Q: The target is a transglycosylase SLT domain-containing protein from Chloroflexota: MIDQVFGAYAPAAKRIATCESSMNPKARNTISIGGSHAEGLFQILYPSTWKGTSQASQSPYNASANIKAAHDIFVRDGHSWREWACQP

The starting antibody Fv, numbered sequentially along each chain, is: VH: QVQLVQSGAEVKKPGSSVKVSCKASGGSLNDYTIHWVRQAPGQGLEWMGIIGPVIEIAYYNQRFKGRVTITADESTSTAYMELSSLRSEDTAVYYCARIEISGDIYLYLDVWGQGTLVTVSS VL: DIVMTQTPLSLSVTPGQPASISCRSSQSLLKRDGRNKLHWYLQKPGQSPQLLIYEASNRFSGVPDRFSGSGSGTDFTLKISRVEAEDVGVYYCMQNRGAPHTFGQGTKLEIK

Modelled complex:
């Protein structure tokens, strides 16, 4: 799943998923940031950041959707991980 | 109560492989991640890698340079760690441990297996 | 890799006296959400490690209140207000702010 979506960037994506959620697609951070919460495998802010991805209609707890949403953000930022605290 | 029960001690020759099992009882592997940590005799703890629930994606400490493989079998609630190309310095107690997600993102190892001694000698 | 440095590496304490163990990280363990990804474990002789303190200062369920954790960022402290015989073992700090996760070298606590 990560390999298919991220291609050559998959090793970095796996590292980020490890430190952001311990590879847990059901992870939720109960601490609110601007009314949103970090959710899922890549800890993407839902609904604020999530709604701007191709996966806006999907659950952030769907592993495939969360991976695709993380890739959208990474590409939109110019192949940058700057939106994640855990860097490659 | 969740317990992690590991396979028994093993004696291996240099160059061979070992596969240690870690069975979750009283719970489901789908609800947490499994980490592997080893401890050489008289030494500290060394993190080896992780496997996530459901999606079974693993990530490894690069110090092992592809010698470690972590897998899971959800149908038996059992995780496995295989270490290949064994050397004498791989003699250690190998632990599995889990992270439980309970209403919030907590990234700490709260349940540990009993450990598996692997001895690598000629 | 984030390097975790513990001091002292061993200490011998008279029962009833306090003990203090320091853990320093090579990078900040503080996340944007205000959580410090630093945890303390005790490995009693012949046993698996057991969790004492999570996220720098929170006692895990069943841990006596004589154990406390403090610190933020790169400097953390575990304190035992009154050491008891059951407290002997090796204490480890561990970070999961980065990958790979890493442990301190351990601090061996003995009763004297």
């Amino acid at each position: 799943m990560i390999d298919q979506v991220f291609g050559a960037y998959a090793p970095a994506a796996k590292r980020i998923a490890t430190c952001e959620s311990s590879m847990n697609p059901k992870a939720r951070n109960t601490i609110s940031i601007g009314g949103s919460h970090a959710e899922g495998l890549f800890q993407i802010l839902y609904p604020s950041t999530w709604k701007g991805t191709s996966q806006a209609s999907q659950s952030p707890y769907n592993a495939s959707a969360n991976i695709k949403a993380a890739h959208d953000i990474f590409v939109r930022d110019g192949h940058s991980w700057r939106e994640w605290a855990c860097q490659p | 109560q969740v317990q992690l029960v590991q396979s028994g001690a093993e004696v291996k020759k240099p160059g061979s492989s070992v596969k240690v099992s870690c069975k979750a009882s009283g719970g489901s592997l789908n609800d947490y991640t499994i980490h592997w940590v080893r401890q050489a005799p008289g030494q500290g703890l060394e993190w080896m890698g992780i496997i996530g629930p459901v999606i079974e994606i693993a990530y490894y400490n690069q110090r092992f340079k592809g010698r470690v493989t972590i897998t899971a079998d959800e149908s038996t609630s059992t995780a496995y760690m295989e270490l290949s190309s064994l050397r004498s310095e791989d003699t250690a107690v190998y632990y599995c441990a889990r992270i439980e997600i309970s209403g919030d993102i907590y990234l700490y190892l709260d349940v540990w297996g009993q450990g598996t001694l692997v001895t690598v000698s000629s | 890799d984030i390097v975790m440095t513990q001091t002292p590496l061993s200490l011998s304490v008279t029962p009833g006296q306090p003990a203090s163990i320091s853990c320093r990280s090579s990078q900040s363990l503080l996340k944007r959400d205000g959580r410090n990804k630093l945890h303390w474990y005790l490995q009693k002789p012949g046993q698996s490690p057991q969790l004492l303190i999570y996220e720098a200062s929170n006692r895990f369920s069943g841990v006596p209140d004589r154990f406390s954790g403090s610190g933020s960022g790169t400097d953390f402290t575990l304190k035992i207000s009154r050491v008891e015989a059951e407290d002997v073992g090796v204490y480890y700090c561990m970070q999961n702010r980065g990958a790979p996760h890493t442990f301190g070298q351990g601090t061996k606590l003995e009763i004297k």

A: All structures and outcomes here are a structural model's predictions, plausible but never measured.

Q: Would H:I101N, in the heavy chain, make the binder better?

A: Probably, yes. In CDR-H3, isoleucine rests against the target's N24, whereas asparagine hydrogen-bonds to it. An amide seems a better partner for this polar residue. The mutant becomes the running best.

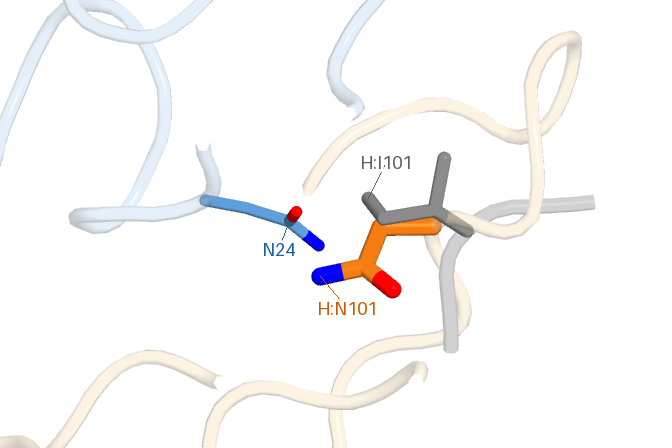
H:I101N beside target N24, with the old side chain gray, the new one orange and the target blue. Here and below, any dashes link polar atoms that lie close in one sampled model; only those that persist from model to model count as bonds in the text.

Q: Is H:Y59N/L:D33Y, which also alters the light chain, predicted to bind more weakly than the running best, or more strongly?

A: Much more weakly, most likely. In CDR-H2, H:Y59 lies against the target helix at K14, R15 and T18. Asparagine hydrogen-bonds to T18 but loses R15. In CDR-L1, tyrosine trades a hydrogen bond to target N29 for packing. Either substitution could be responsible.

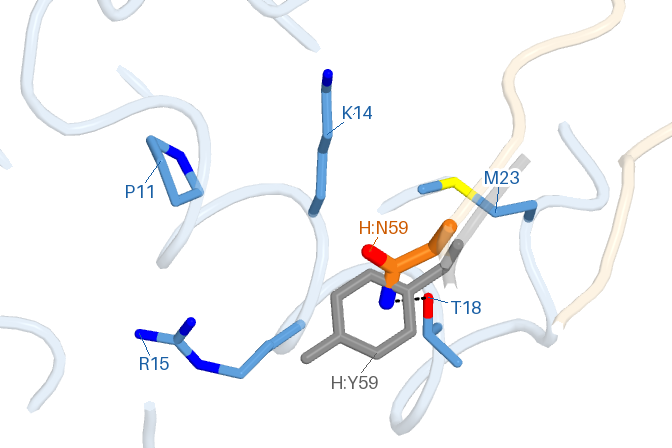
H:Y59N with target K14, R15 and T18.

Q: Does L:R97K cost us anything in predicted binding?

A: No, it is expected to gain binding, and is carried forward. The CDR-L3 arginine touches target A85 and hydrogen-bonds to its backbone, while lysine only grazes C19, A85 and C86. These contacts don't explain the gain.

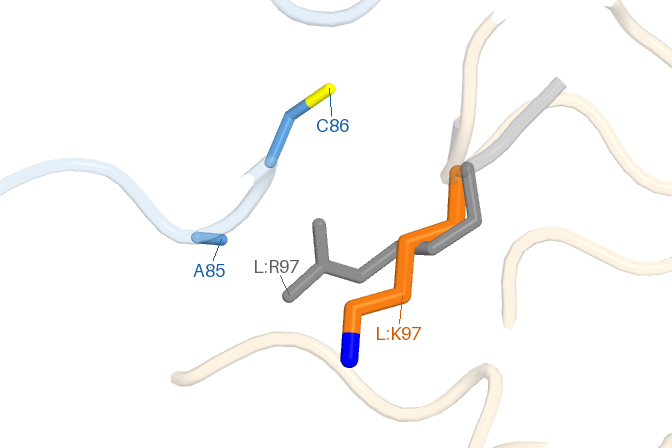
L:R97K with target A85 and C86.

Q: Is H:L107M/L:N96S likely to strengthen binding?

A: Yes, likely, and both join the running best. In CDR-H3, leucine touches target S22, while flexible methionine spreads across C19, S21 and S22. Hydrogen bonds also appear from H:H35 to S22 and from H:N101 to the S21 backbone. L:S96, like the asparagine it replaces, only brushes target C19. Methionine may fit more snugly, but neither substitution is tested alone.

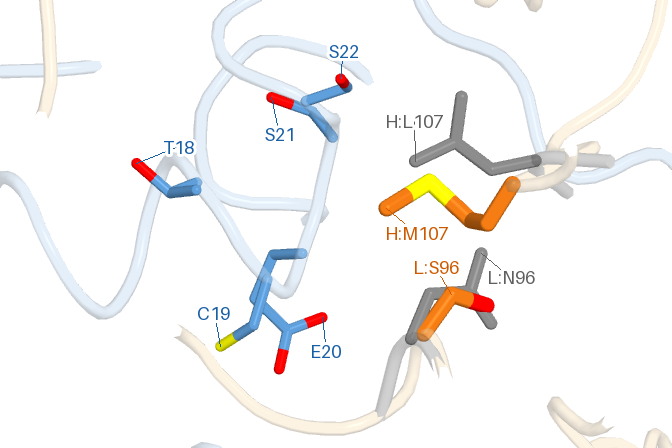
H:L107M/L:N96S with target T18 through S22.

Q: Would H:M107Y make the binder better?

A: Probably not; it looks far worse. Tyrosine hydrogen-bonds to the target backbone at E20 and S21, but gives up C19, and H:H35 and H:I99 lose target S22. The rigid ring may disturb its neighbours more than its new bonds repay.

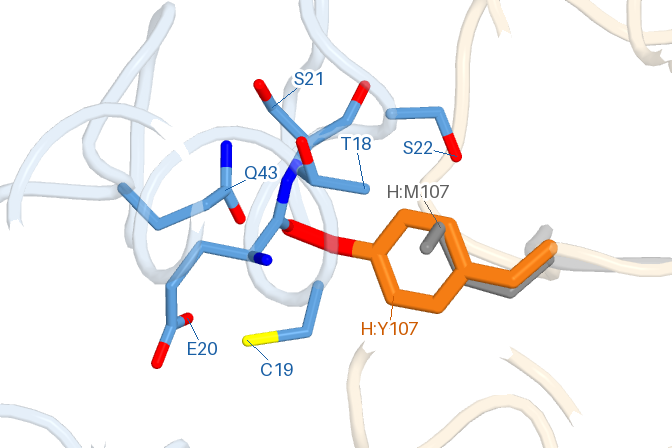
H:M107Y with target T18 through S22 and Q43.

Q: Would H:I105L/H:M107F be expected to bind more weakly than the running best, or more strongly?

A: Far more weakly, most likely. Leucine adds packing but loses the backbone hydrogen bond between H:I105 and target R28. Phenylalanine keeps methionine's partners, yet H:H35 and H:I99 again lose target S22. That echoes the tyrosine, though the two substitutions' effects can't be separated.

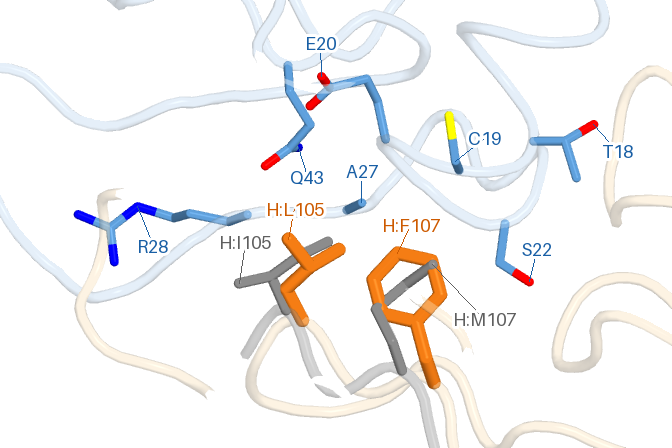
H:I105L/H:M107F with target C19, E20, S22, R28 and Q43.

Q: Does H:I105P cost us anything in modelled binding?

A: Yes, a large loss is predicted. Proline still touches target N29 and Q43, but the backbone hydrogen bond with R28 disappears. Proline lacks an amide hydrogen and restricts the backbone, so it probably spoils the pairing between these loops.

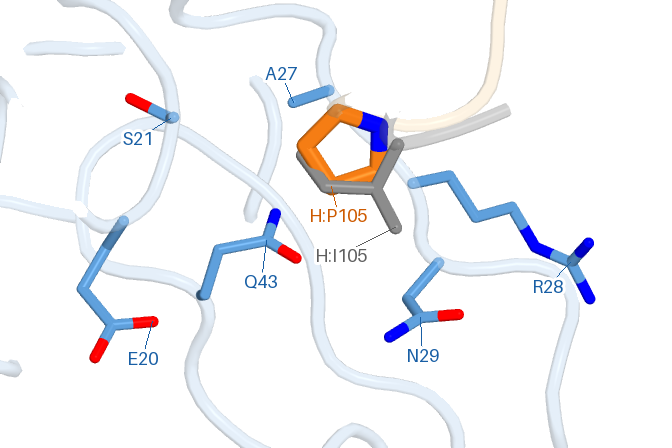
H:I105P with target R28, N29 and Q43.

Q: Is L:A99Q likely to strengthen binding?

A: No, it probably weakens it greatly. This CDR-L3 alanine sits against target T18 while its backbone hydrogen-bonds to R15. Glutamine reaches C19 but loses that bond, and framework H:W47 loses target T18. A longer side chain may fit poorly against the helix.

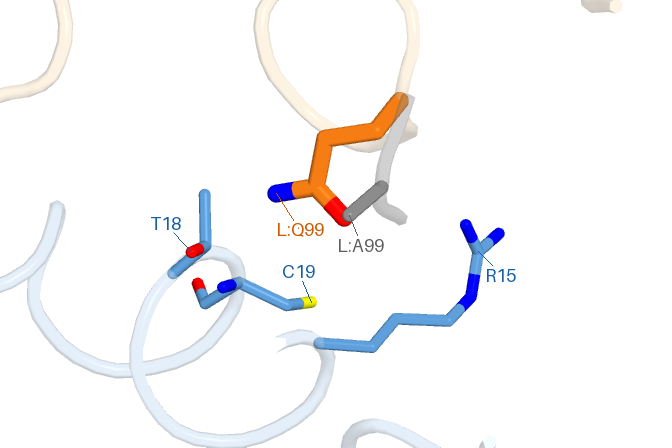
L:A99Q with target R15, T18 and C19.

Q: Would L:R35S make the binder better?

A: Probably not; it looks much worse. The CDR-L1 arginine hydrogen-bonds to target N29 and leans on I31. Serine makes no lasting contact, presumably because it is too short to reach that loop.

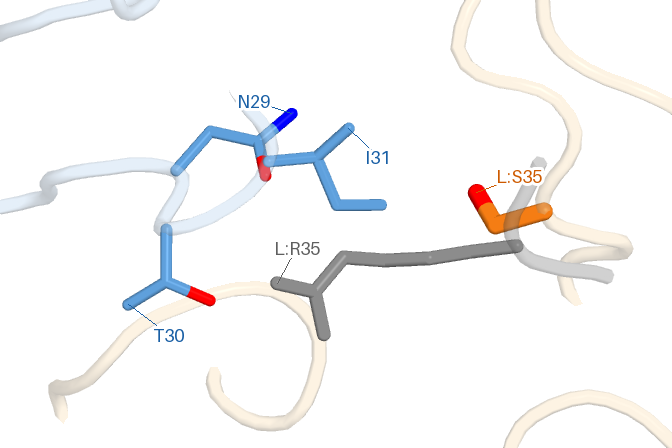
L:R35S with target N29, T30 and I31.

Q: Is H:P53Y predicted to bind more weakly than the running best, or more strongly?

A: More weakly, most likely. The CDR-H2 proline nestles against target N24 and P25, whereas tyrosine finds no stable partner. H:N30 also loses its backbone hydrogen bond to target K26. Proline's compact shape probably suits this spot.

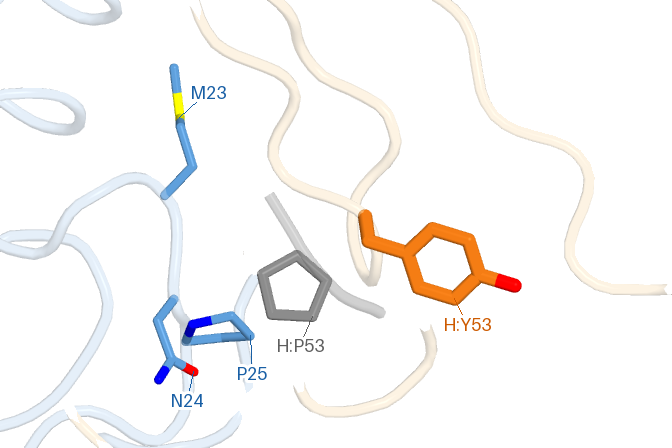
H:P53Y with target M23, N24 and P25.

Q: Does H:P53N/L:A99E cost us anything in expected binding?

A: Yes, predicted binding falls sharply. Asparagine gives up proline's contacts with target N24 and P25. Glutamate keeps the backbone bond to target R15 and reaches C19, but H:W47 loses T18, as it does with glutamine. Both substitutions may contribute.

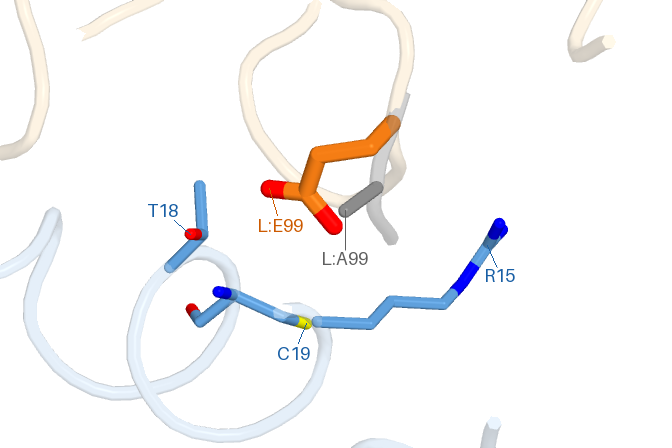
L:A99E with target R15, T18 and C19.

Q: Is H:Y59R likely to strengthen binding?

A: No, it probably weakens it severely. The model can't place this mutant reliably, so its contacts are unknown. Tyrosine covers target K14, R15 and T18, and a positive charge beside the first two could plausibly be repelled.

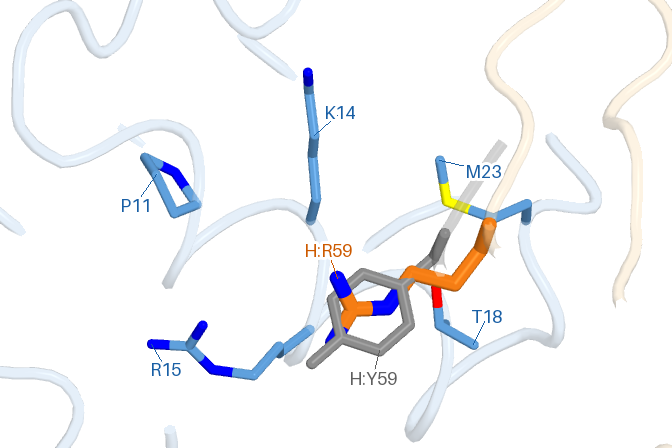
H:Y59R with target K14, R15 and T18.

Q: Would H:Y59W make the binder better?

A: Probably not; it looks about unchanged, so tyrosine stays. Tryptophan covers the same target residues, K14, R15 and T18. This suggests that what matters is an aromatic face against the hydrocarbon parts of those side chains.

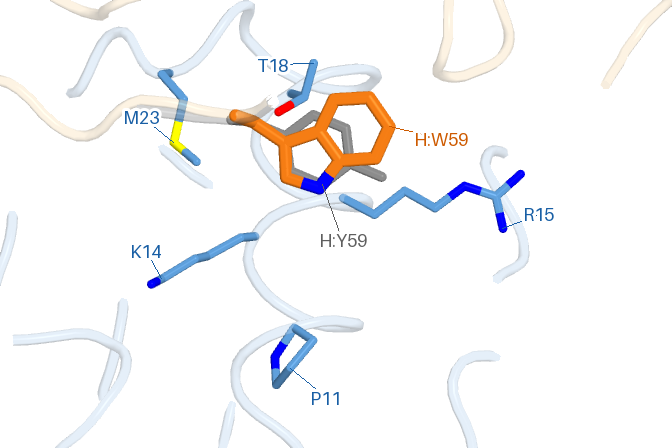
H:Y59W with target K14, R15 and T18.

Q: Would H:S102G/H:M107Y be expected to bind more weakly than the running best, or more strongly?

A: Much more weakly, most likely. H:S102 only skims the target loop around K26, while H:M107 lies on C19, S21 and S22. Neither replacement holds a contact. Glycine may loosen CDR-H3, but the tyrosine alone already fares very poorly.

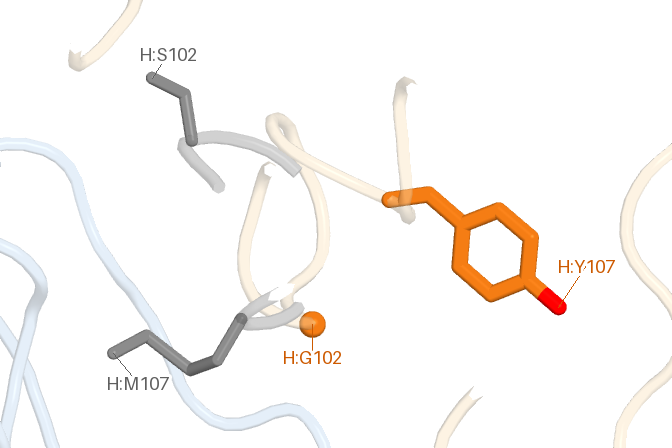
H:S102G/H:M107Y, with the old binder laid onto the new pose and no target residue near enough to draw.

Q: Does H:G52L cost us anything in predicted binding?

A: Yes, a great deal is expected to be lost. This CDR-H2 glycine scarcely meets target S22 and M23. Leucine presses on M23 and P25, but in CDR-H1, H:T33 loses target S22 and H:N30 loses K26. The added bulk may push the neighbouring loop away.

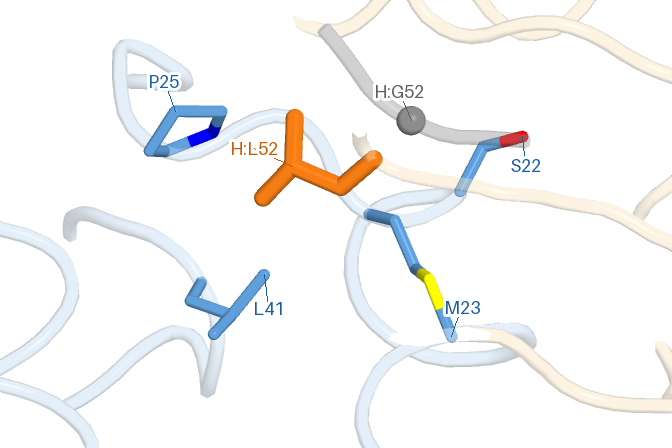
H:G52L with target S22, M23, P25 and L41.

Q: Is L:D33F likely to strengthen binding?

A: No, it probably weakens it a lot. Phenylalanine touches target N29, I31, I33 and A38, but aspartate's hydrogen bond to N29 goes, as does the salt bridge from L:K31 to target E20. As with the earlier tyrosine here, extra packing seems a poor exchange for a polar bond.

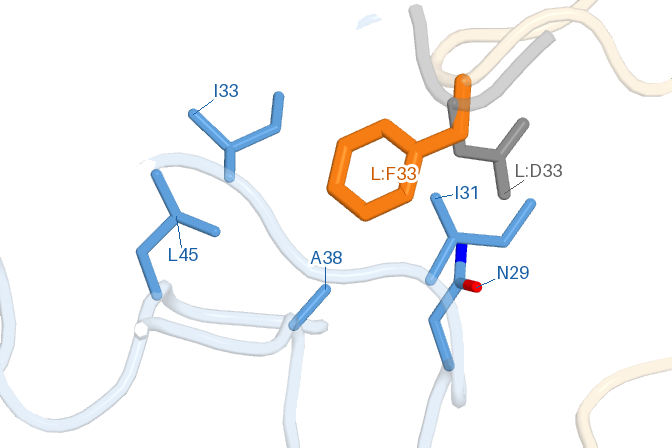
L:D33F with target N29, I31, I33 and A38.

Q: Would H:D104G make the binder better?

A: Probably not; it looks far worse. The CDR-H3 aspartate hydrogen-bonds to both the side chain and backbone of target T30. Glycine merely grazes R28, so the loop probably loses an anchor.

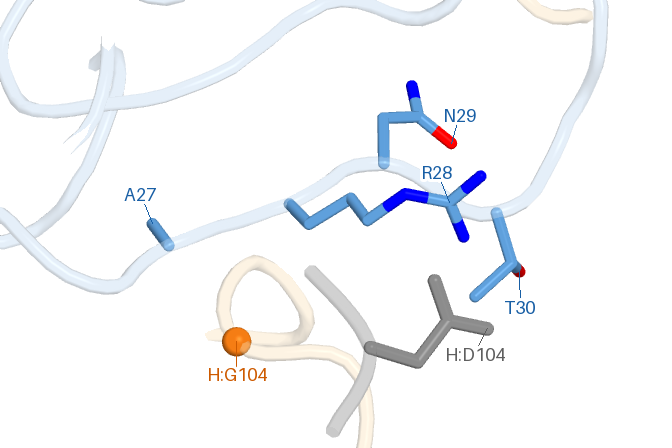
H:D104G with target A27 through T30.

Q: Which design is best overall?

A: The one carrying H:I101N/H:L107M/L:N96S/L:R97K, which is predicted to be far better than the start and has a confidently modelled interface: VH: QVQLVQSGAEVKKPGSSVKVSCKASGGSLNDYTIHWVRQAPGQGLEWMGIIGPVIEIAYYNQRFKGRVTITADESTSTAYMELSSLRSEDTAVYYCARIENSGDIYMYLDVWGQGTLVTVSS VL: DIVMTQTPLSLSVTPGQPASISCRSSQSLLKRDGRNKLHWYLQKPGQSPQLLIYEASNRFSGVPDRFSGSGSGTDFTLKISRVEAEDVGVYYCMQSKGAPHTFGQGTKLEIK

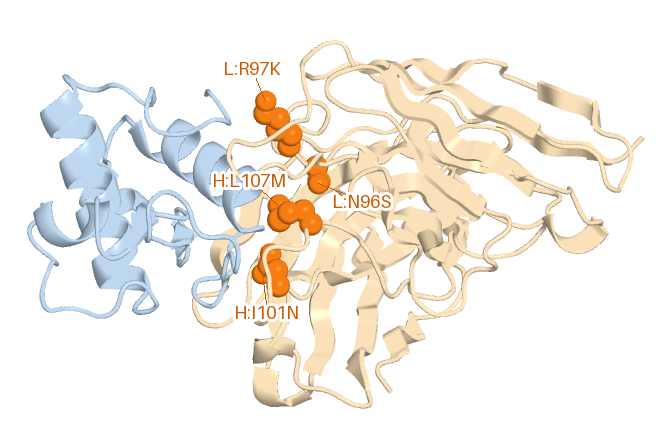
The final complex, with the target pale blue, the binder pale orange and the substituted side chains as orange spheres.

Q: What does this target want from a binder?

A: The predictions favor polar partners along the target loop: H:N101 for N24, H:D104 for T30, and L:D33 and the long L:R35 for N29, with H:I105 pairing backbone to backbone with R28. Along the target helix, they favor an aromatic ring at H:59, a small alanine at L:99 and flexible methionine at H:107, whose gain comes together with L:S96. Compact H:G52 and H:P53 suit the stretch from target S22 to P25, and lysine is preferred to arginine at L:97 for no evident reason.

They disfavor rings at H:107 and L:33, bulk at H:52, H:53 and L:99, proline at H:105, arginine at H:59, and trimming H:D104 or L:R35. Added contact generally looks unhelpful when it costs the surrounding hydrogen bonds.